User: The target is a virion structural protein from an unclassified Caudoviricetes virus.

Target sequence: MLRDRTIVIDSKEEFYDKYVRYMTTQILRDIRSEMELDDYGGNYANVKYDSSGAAWFEIHVSHILTKELKLSLREAMGKHGWLIEIIDEASPTNETGESIVTRIKIYLTHGELVR

Starting minibinder: NRQRERLIEARRTTRGMIRILRRIVEEEGGNPDLLRVLDLLESVLEDLFDEYLAVDSPIEHAQATSSAIHLFDFYSVEYFGYSYDEVLEMLRRQ

Predicted structure:
Amino acid sequence: MLRDRTIVIDSKEEFYDKYVRYMTTQILRDIRSEMELDDYGGNYANVKYDSSGAAWFEIHVSHILTKELKLSLREAMGKHGWLIEIIDEASPTNETGESIVTRIKIYLTHGELVR
Amino acid sequence: NRQRERLIEARRTTRGMIRILRRIVEEEGGNPDLLRVLDLLESVLEDLFDEYLAVDSPIEHAQATSSAIHLFDFYSVEYFGYSYDEVLEMLRRQ
Repeated sequence: MLRDRTIVIDSKEEFYDKYVRYMTTQILRDIRSEMELDDYGGNYANVKYDSSGAAWFEIHVSHILTKELKLSLREAMGKHGWLIEIIDEASPTNETGESIVTRIKIYLTHGELVR
Repeated sequence: NRQRERLIEARRTTRGMIRILRRIVEEEGGNPDLLRVLDLLESVLEDLFDEYLAVDSPIEHAQATSSAIHLFDFYSVEYFGYSYDEVLEMLRRQ
């Protein structure tokens, strides 16, 4: 059964913007859910560190994000004080090199470089 | 160049699925608002495919394939009540 929709979409830009906002919201929900599942009494079990003293946690997303979605997600996370890095890479276990995965690094201590 | 081939296949599949949704709308009375949604969806998807097929980057091809699937799924559920997988099944039955 087709849905009866009365919402007017006036332009192609509005059409695409609605999609970008929807996807950003879904990814934010995934991030929040992942952070909540990792929280064992206020300690994130999967926090990673490097030799510079940066600390972050990572999630894997089911979406491979275009540039516009990455910008939207960065802006949304930034409003909540989170610095993120979005990394697309070839799967390390794929001998043919054709599998692409995306992970998001969410920094706990990287923001002190901002002045 | 498997990610490029996947993107080309996604374009072909998406075109077929839009034709199915258009046929359904026409059979149910040709609601002009729903036909406009399909025109906009088709235009956005074709721009996406044109942009990303013009570059030689497997990562960008994968980005476009994923975006095309999720964009279609979102609007198909929103306006027609069918998921991507449901419309794909309809396409494969013909």

Model: The structures and binding effects here are all model predictions, so experiments might show something different.

User: Binder Asp47, in helix 2, forms a salt bridge with target Lys12. Could you check whether Asp47Ile gives the target a stronger predicted partner than the starting design?

Model: No, a weaker one, so the starting design remains the working design. The variant has no reliable modelled placement on the target. Isoleucine cannot pair with lysine's positive charge, which probably explains the loss.

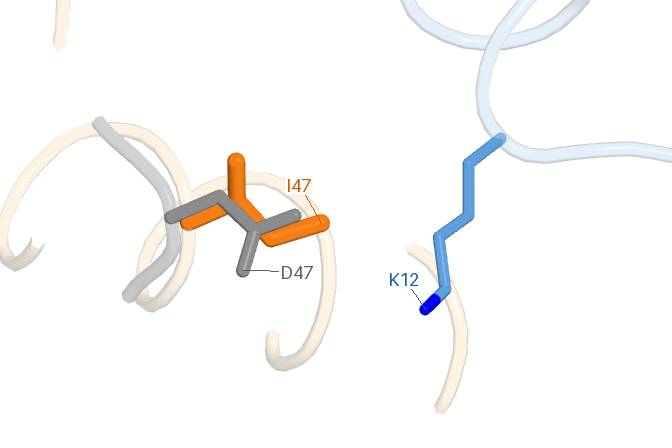
Asp47Ile beside target Lys12, with the old side chain gray, the new one orange and target residues blue. Here and below, any dashes link polar atoms that lie close in one sampled model; a bond that most other predictions lack is treated as absent in the text.

User: In helix 3, binder Gln63 lies against target Ile64, Leu65 and Thr66, hydrogen-bonding to Asp88 and the Leu65 backbone. Binder Glu78 forms salt bridges with target Arg5 and Lys18. True or false: Gln63Trp with Glu78Lys weakens predicted binding.

Model: True, greatly, and both are dropped. No dependable bound arrangement emerges. Tryptophan may crowd a polar site and lysine may repel the positive residues, but their effects cannot be separated.

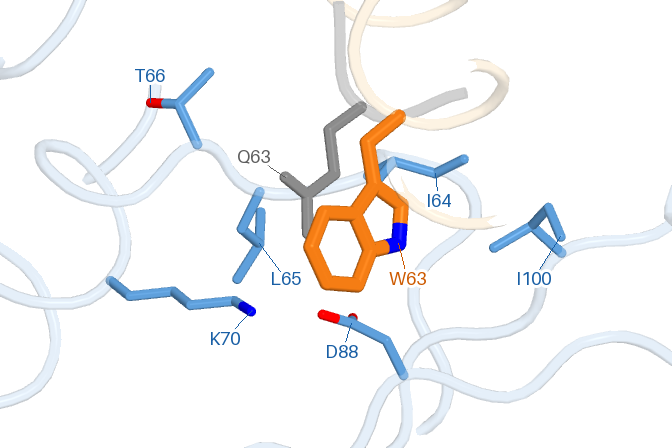
Gln63Trp with target Ile64, Leu65, Thr66 and Asp88.

User: Binder Met17, in helix 1, has no lasting target contact. Describe the change in predicted affinity from Met17Gln.

Model: Predicted affinity rises, and Gln17 joins the working design, though it also stays off the target. Elsewhere, binder Arg36 gains a hydrogen bond to the target's Ile9 backbone, while binder Tyr52 and Ser66 lose interactions. These shifts do not clearly explain the gain.

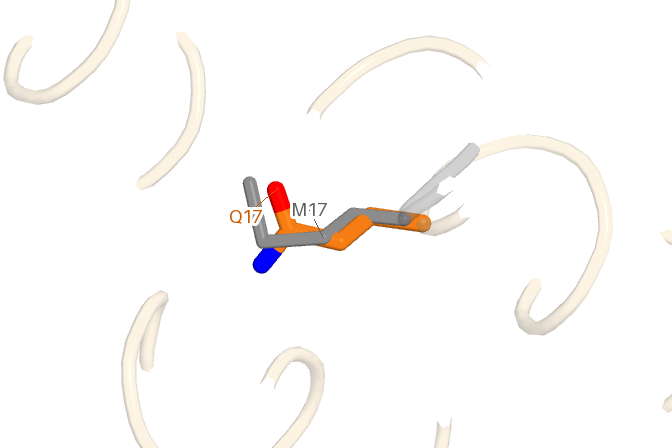
Met17Gln, with no target residue near enough to draw.

User: Binder Asn31, in a loop, grazes target Arg3 and Arg5. Does Asn31Asp make a stronger predicted partner than the working design?

Model: No, an equivalent one, so Asn31 stays. The aspartate only brushes target Arg3, apparently too loosely for its charge to help.

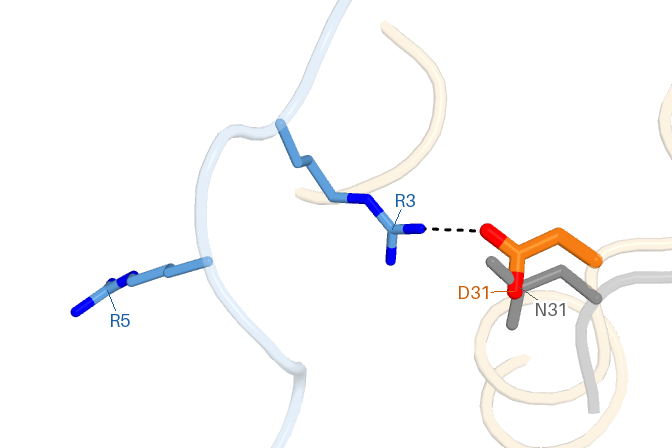
Asn31Asp near target Arg3 and Arg5.

User: Binder Tyr75, in helix 3, rests against target Phe15 and Tyr19 and hydrogen-bonds to the Phe15 backbone. True or false: Tyr75Val weakens predicted binding.

Model: True, so Tyr75 stays. Valine still touches target Phe15 but loses the hydrogen bond and Tyr19. It probably lacks the reach to fill this aromatic patch, and it has no hydroxyl to offer the backbone.

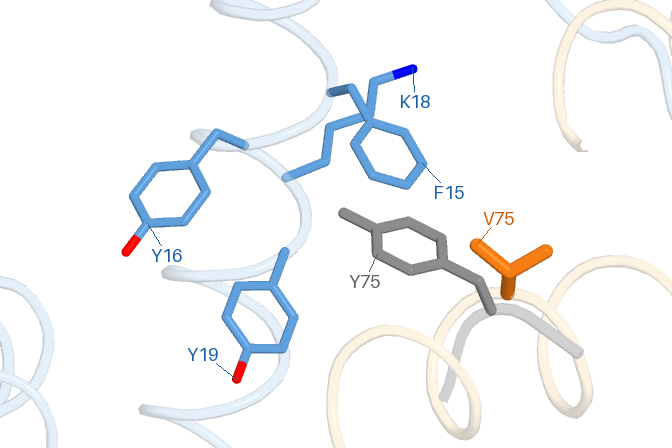
Tyr75Val with target Phe15, Tyr16, Lys18 and Tyr19.

User: Binder Ser57, in a loop, makes no persistent contact, while Ser67 in helix 3 skims target Tyr19 and Thr66. How does predicted affinity change with Ser57Asp plus Ser67Ala?

Model: It rises, and both are carried forward. Their own contacts are unchanged, but binder Ser66 regains its hydrogen bond to the target's Ile64 backbone, and binder His70 settles against target Tyr19. Alanine favors helices and aspartate can stabilize a helix's start, so helix 3 may be steadier, though neither substitution can be credited alone.

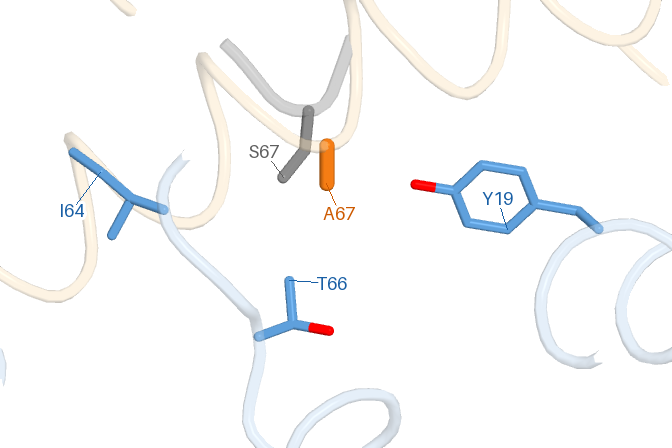
Ser67Ala with target Tyr19, Ile64 and Thr66.

User: Binder Tyr52, in helix 2, now only grazes target Thr66 and Lys67. Could you check whether Tyr52Lys makes a stronger predicted partner?

Model: No, a weaker one, and Tyr52 is kept. The lysine holds no target contact, and binder Val44 and Tyr75 lose touch with target Tyr16 and Tyr19, respectively. A positive charge near target Lys67 may be unwelcome, or the ring may support the binder's fold.

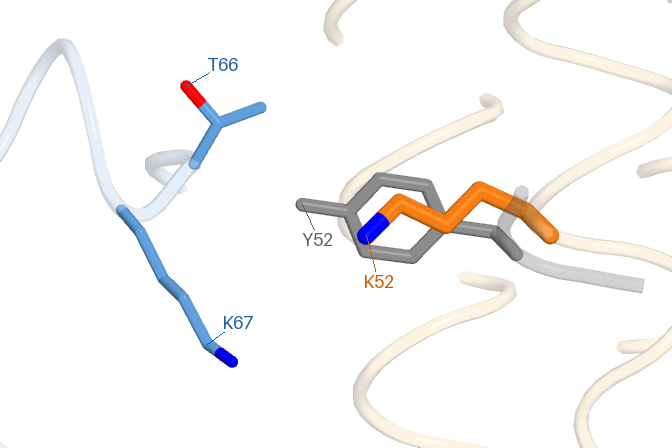
Tyr52Lys near target Thr66 and Lys67.

User: Binder Arg6, in helix 1, has no regular target contact, and Asp47 pairs with target Lys12. True or false: Arg6His with Asp47Tyr weakens predicted binding.

Model: True, by a wide margin, so neither is kept. Neither new residue engages the target, and binder Val44 also loses target Lys12. The missing salt bridge is a likely cause, as with Asp47Ile, although His6 may contribute.

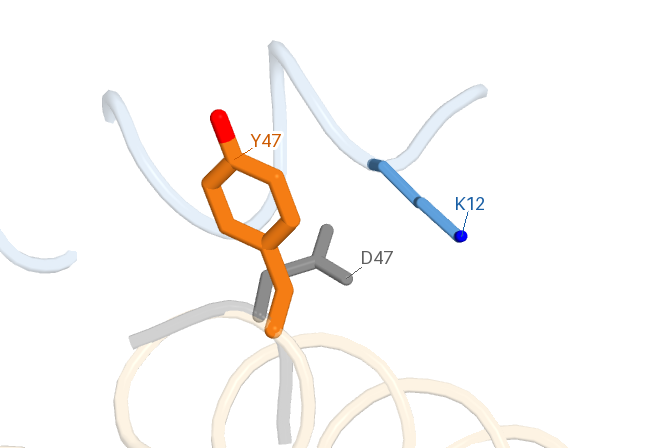
Asp47Tyr beside target Lys12.

User: Binder Ser66, in helix 3, sits against target Ile64 and hydrogen-bonds to its backbone. Describe the change in predicted affinity from Ser66Gly.

Model: It falls, so Ser66 stays. Glycine hardly reaches target Ile64, and the binder's neighboring Ile59 and Gln63 lose contacts too. Removing the hydroxyl probably frees an anchor, and glycine may also loosen the helix.

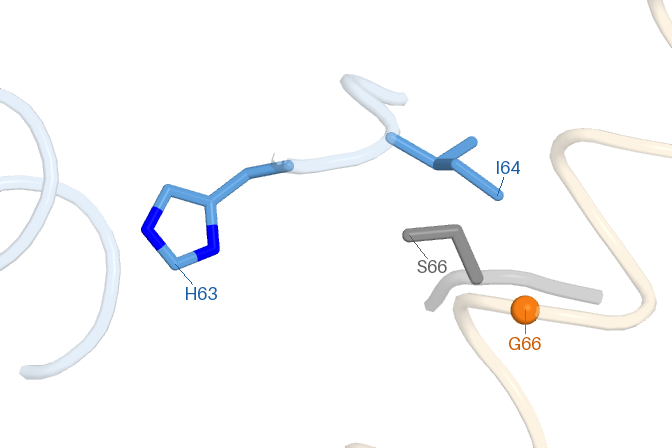
Ser66Gly with target His63 and Ile64.

User: Binder Leu34, in helix 2, contacts target Ile7, and Ser66 bonds to the target's Ile64 backbone. Does Leu34Glu with Ser66Tyr give a stronger predicted partner?

Model: No, a weaker one, and both are discarded. Glu34 scarcely meets target Ile7. Tyr66 hydrogen-bonds to target His63 and the Ser62 backbone but gives up the Ile64 bond, while binder His70 loses target Met23 and His63. Either the bulky ring or a charge beside a hydrophobic residue could be responsible.

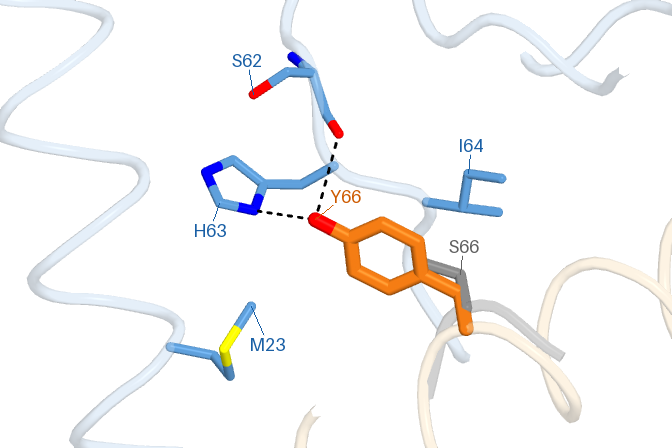
Ser66Tyr with target Met23, Ser62, His63 and Ile64.

User: Binder Glu28, in helix 1, currently has no stable target contact. True or false: Glu28Asp weakens predicted binding.

Model: False; it barely shifts, and Glu28 remains. Aspartate just brushes target Leu2, so shortening this side chain seems to matter little.

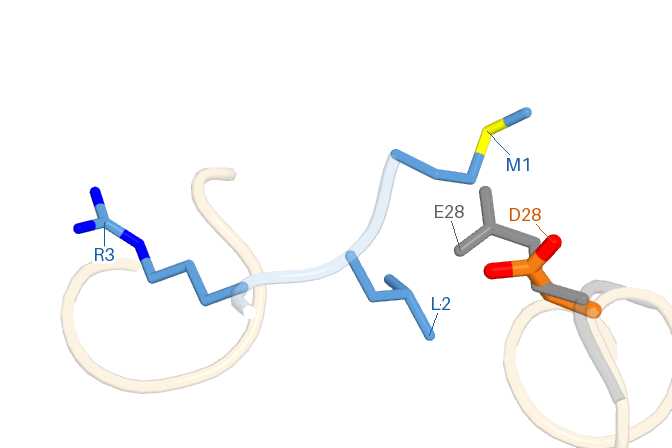
Glu28Asp near target Met1, Leu2 and Arg3.

User: Binder His70, in helix 3, lies against target Tyr19, Met23 and His63. What happens to predicted affinity with His70Ser?

Model: It rises, and Ser70 enters the working design. Serine hydrogen-bonds to target Tyr19 and still touches Met23, while binder Ile24, Val25 and Glu28 close in on target Leu2. The small polar side chain may let the binder seat more snugly.

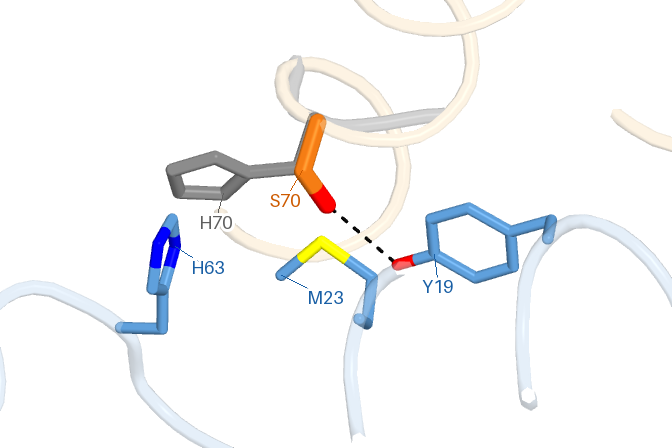
His70Ser with target Tyr19, Met23 and His63.

User: Binder Glu28 now rests against target Leu2. Could you check whether Glu28Met makes a stronger predicted partner?

Model: No, an equivalent one, so Glu28 stays. Methionine keeps the contact with target Leu2, but binder Ile24 and Val25 lose theirs. A more hydrophobic side chain here appears to bring no net benefit.

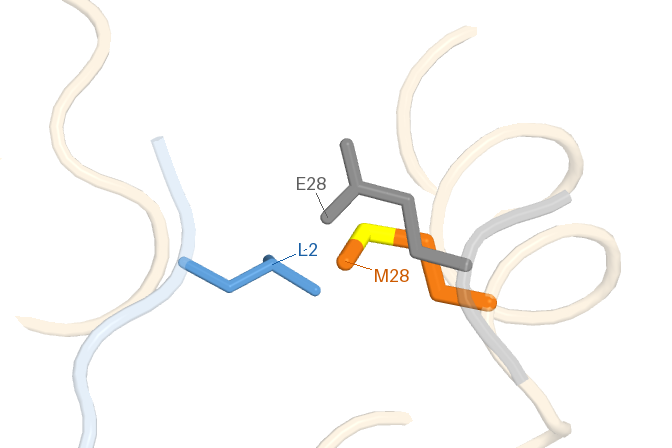
Glu28Met beside target Leu2.

User: Binder Arg36, in helix 2, touches target Ile9 and hydrogen-bonds to its backbone, and binder Tyr79, in helix 3, contacts target Ile7. True or false: Arg36Met with Tyr79Met weakens predicted binding.

Model: False; it hardly moves, and neither is adopted. Met36 leaves the target, while Met79 preserves the contact with target Ile7. This suggests that the arginine's bond is dispensable and a nonpolar chain can replace the ring, although opposing effects could cancel.

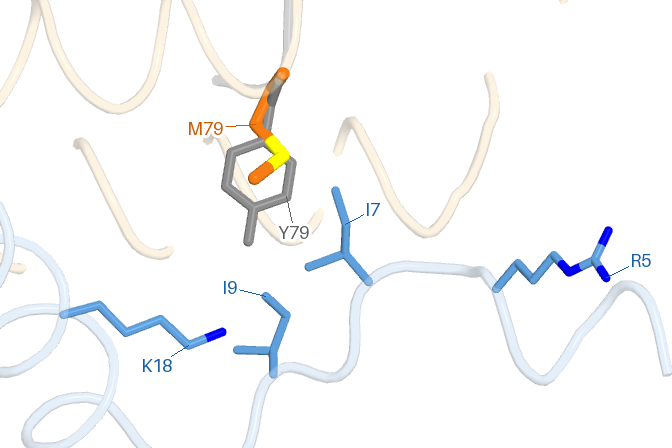
Tyr79Met with target Arg5, Ile7, Ile9 and Lys18.

User: Binder Leu40, in helix 2, nestles among target Ile9, Lys12 and Phe15. Describe the change in predicted affinity from Leu40Val.

Model: It holds steady, and Leu40 is retained. Of those target residues, the shorter valine reaches only Phe15, which may be the contact that counts most here.

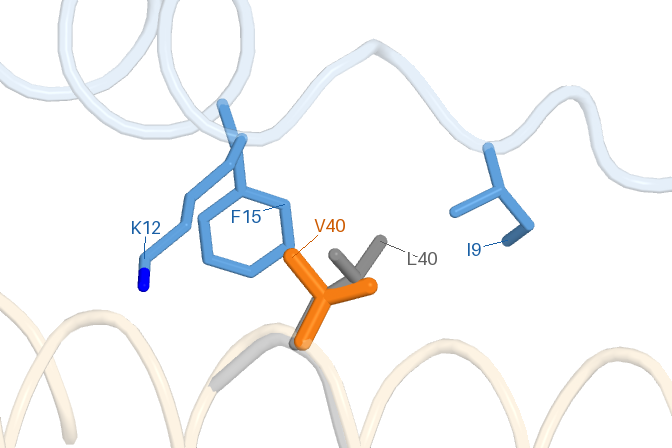
Leu40Val with target Ile9, Lys12 and Phe15.

User: Binder Glu28 touches target Leu2, and binder Ser66 bonds to the target's Ile64 backbone. Does Glu28Gln with Ser66Ala give a stronger predicted partner?

Model: No, a far weaker one, so both are dropped. Each still touches its target neighbor, but alanine cannot make serine's hydrogen bond. Since position 28 tolerates other substitutions and every Ser66 replacement loses that bond, Ala66 is the likelier cause, though it is not tested alone.

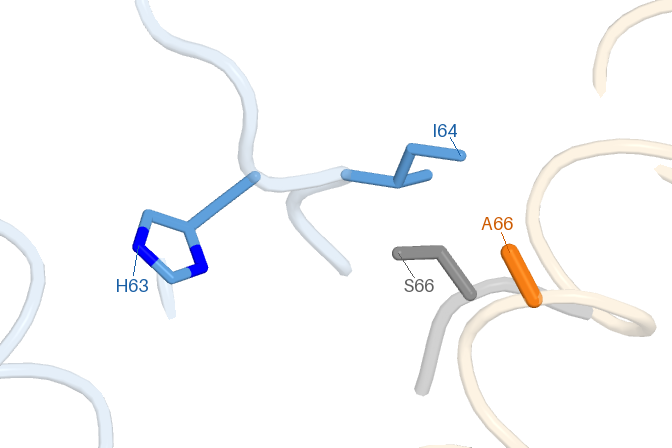
Ser66Ala with target His63 and Ile64.

User: Binder Gln63 lies along target Ile64, Leu65 and Thr66 and hydrogen-bonds to Asp88. True or false: Gln63Glu weakens predicted binding.

Model: True, so Gln63 stays. Glutamate keeps the packing and gains a salt bridge with target Lys70, but it puts a negative charge beside target Asp88. Trading a hydrogen bond for that repulsion probably outweighs the new bridge.

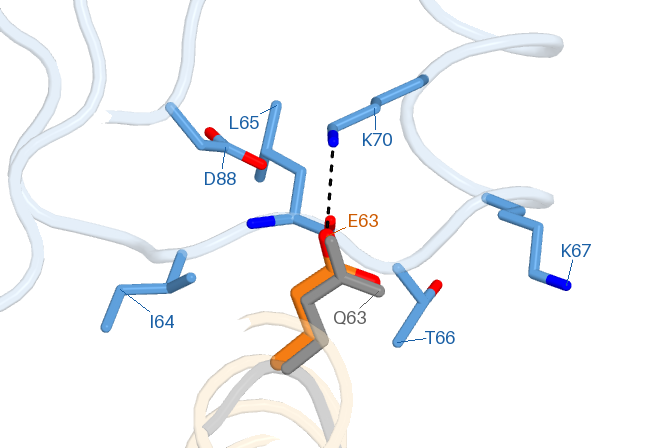
Gln63Glu with target Ile64, Leu65, Thr66, Lys70 and Asp88.

User: Binder Arg36 contacts target Ile9 and bonds to its backbone. How does predicted affinity change with Arg36Asp?

Model: It holds steady, and Arg36 remains. Aspartate touches target Ile9 without the hydrogen bond, and binder Glu78 loses its bridge to target Lys18. Both interactions also vanish in the Met36 variant, so neither appears essential.

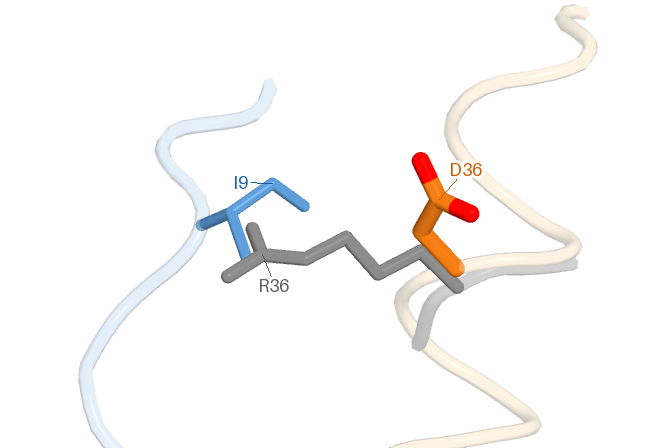
Arg36Asp beside target Ile9.

User: Which design comes out best, and what does this target want from a binder?

Model: The best carries Met17Gln, Ser57Asp, Ser67Ala and His70Ser. It is predicted to bind far better than the start, with a confidently modelled interface.

Final sequence: NRQRERLIEARRTTRGQIRILRRIVEEEGGNPDLLRVLDLLESVLEDLFDEYLAVDDPIEHAQATSAAISLFDFYSVEYFGYSYDEVLEMLRRQ

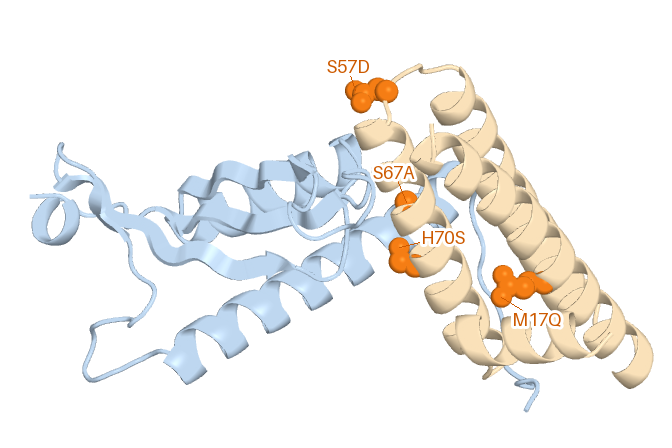
The final complex, with the target pale blue, the binder pale orange and side chains that differ from the start as orange spheres.

The predictions favor a hydrophobic face ringed by well-matched polar residues. Binder Val37, Leu40, Leu41 and Val44 cover target Phe15, while Leu71, Phe74 and Tyr75 meet the patch around target Tyr19. Position 75 does better with tyrosine's ring and hydroxyl than with valine. The other residues in this group are untested, apart from Leu40, which tolerates valine.

Among the binder's polar positions, the predictions favor an acid at 47 for target Lys12, a neutral amide at 63 for target Asp88, serine at 66 for the target's Ile64 backbone, and a small hydroxyl side chain at 70 for target Tyr19. Binder Glu78 pairs with target Arg5 and Lys18, though its own contribution is not isolated. Binder positions 28, 31 and 36 look forgiving, and residues with little or no target contact can still help, as Gln17 and the Asp57 and Ala67 pair suggest.

The predictions argue against removing the charge at binder position 47, placing an acid beside target Asp88, replacing binder Ser66, shrinking Tyr75 or putting lysine at position 52.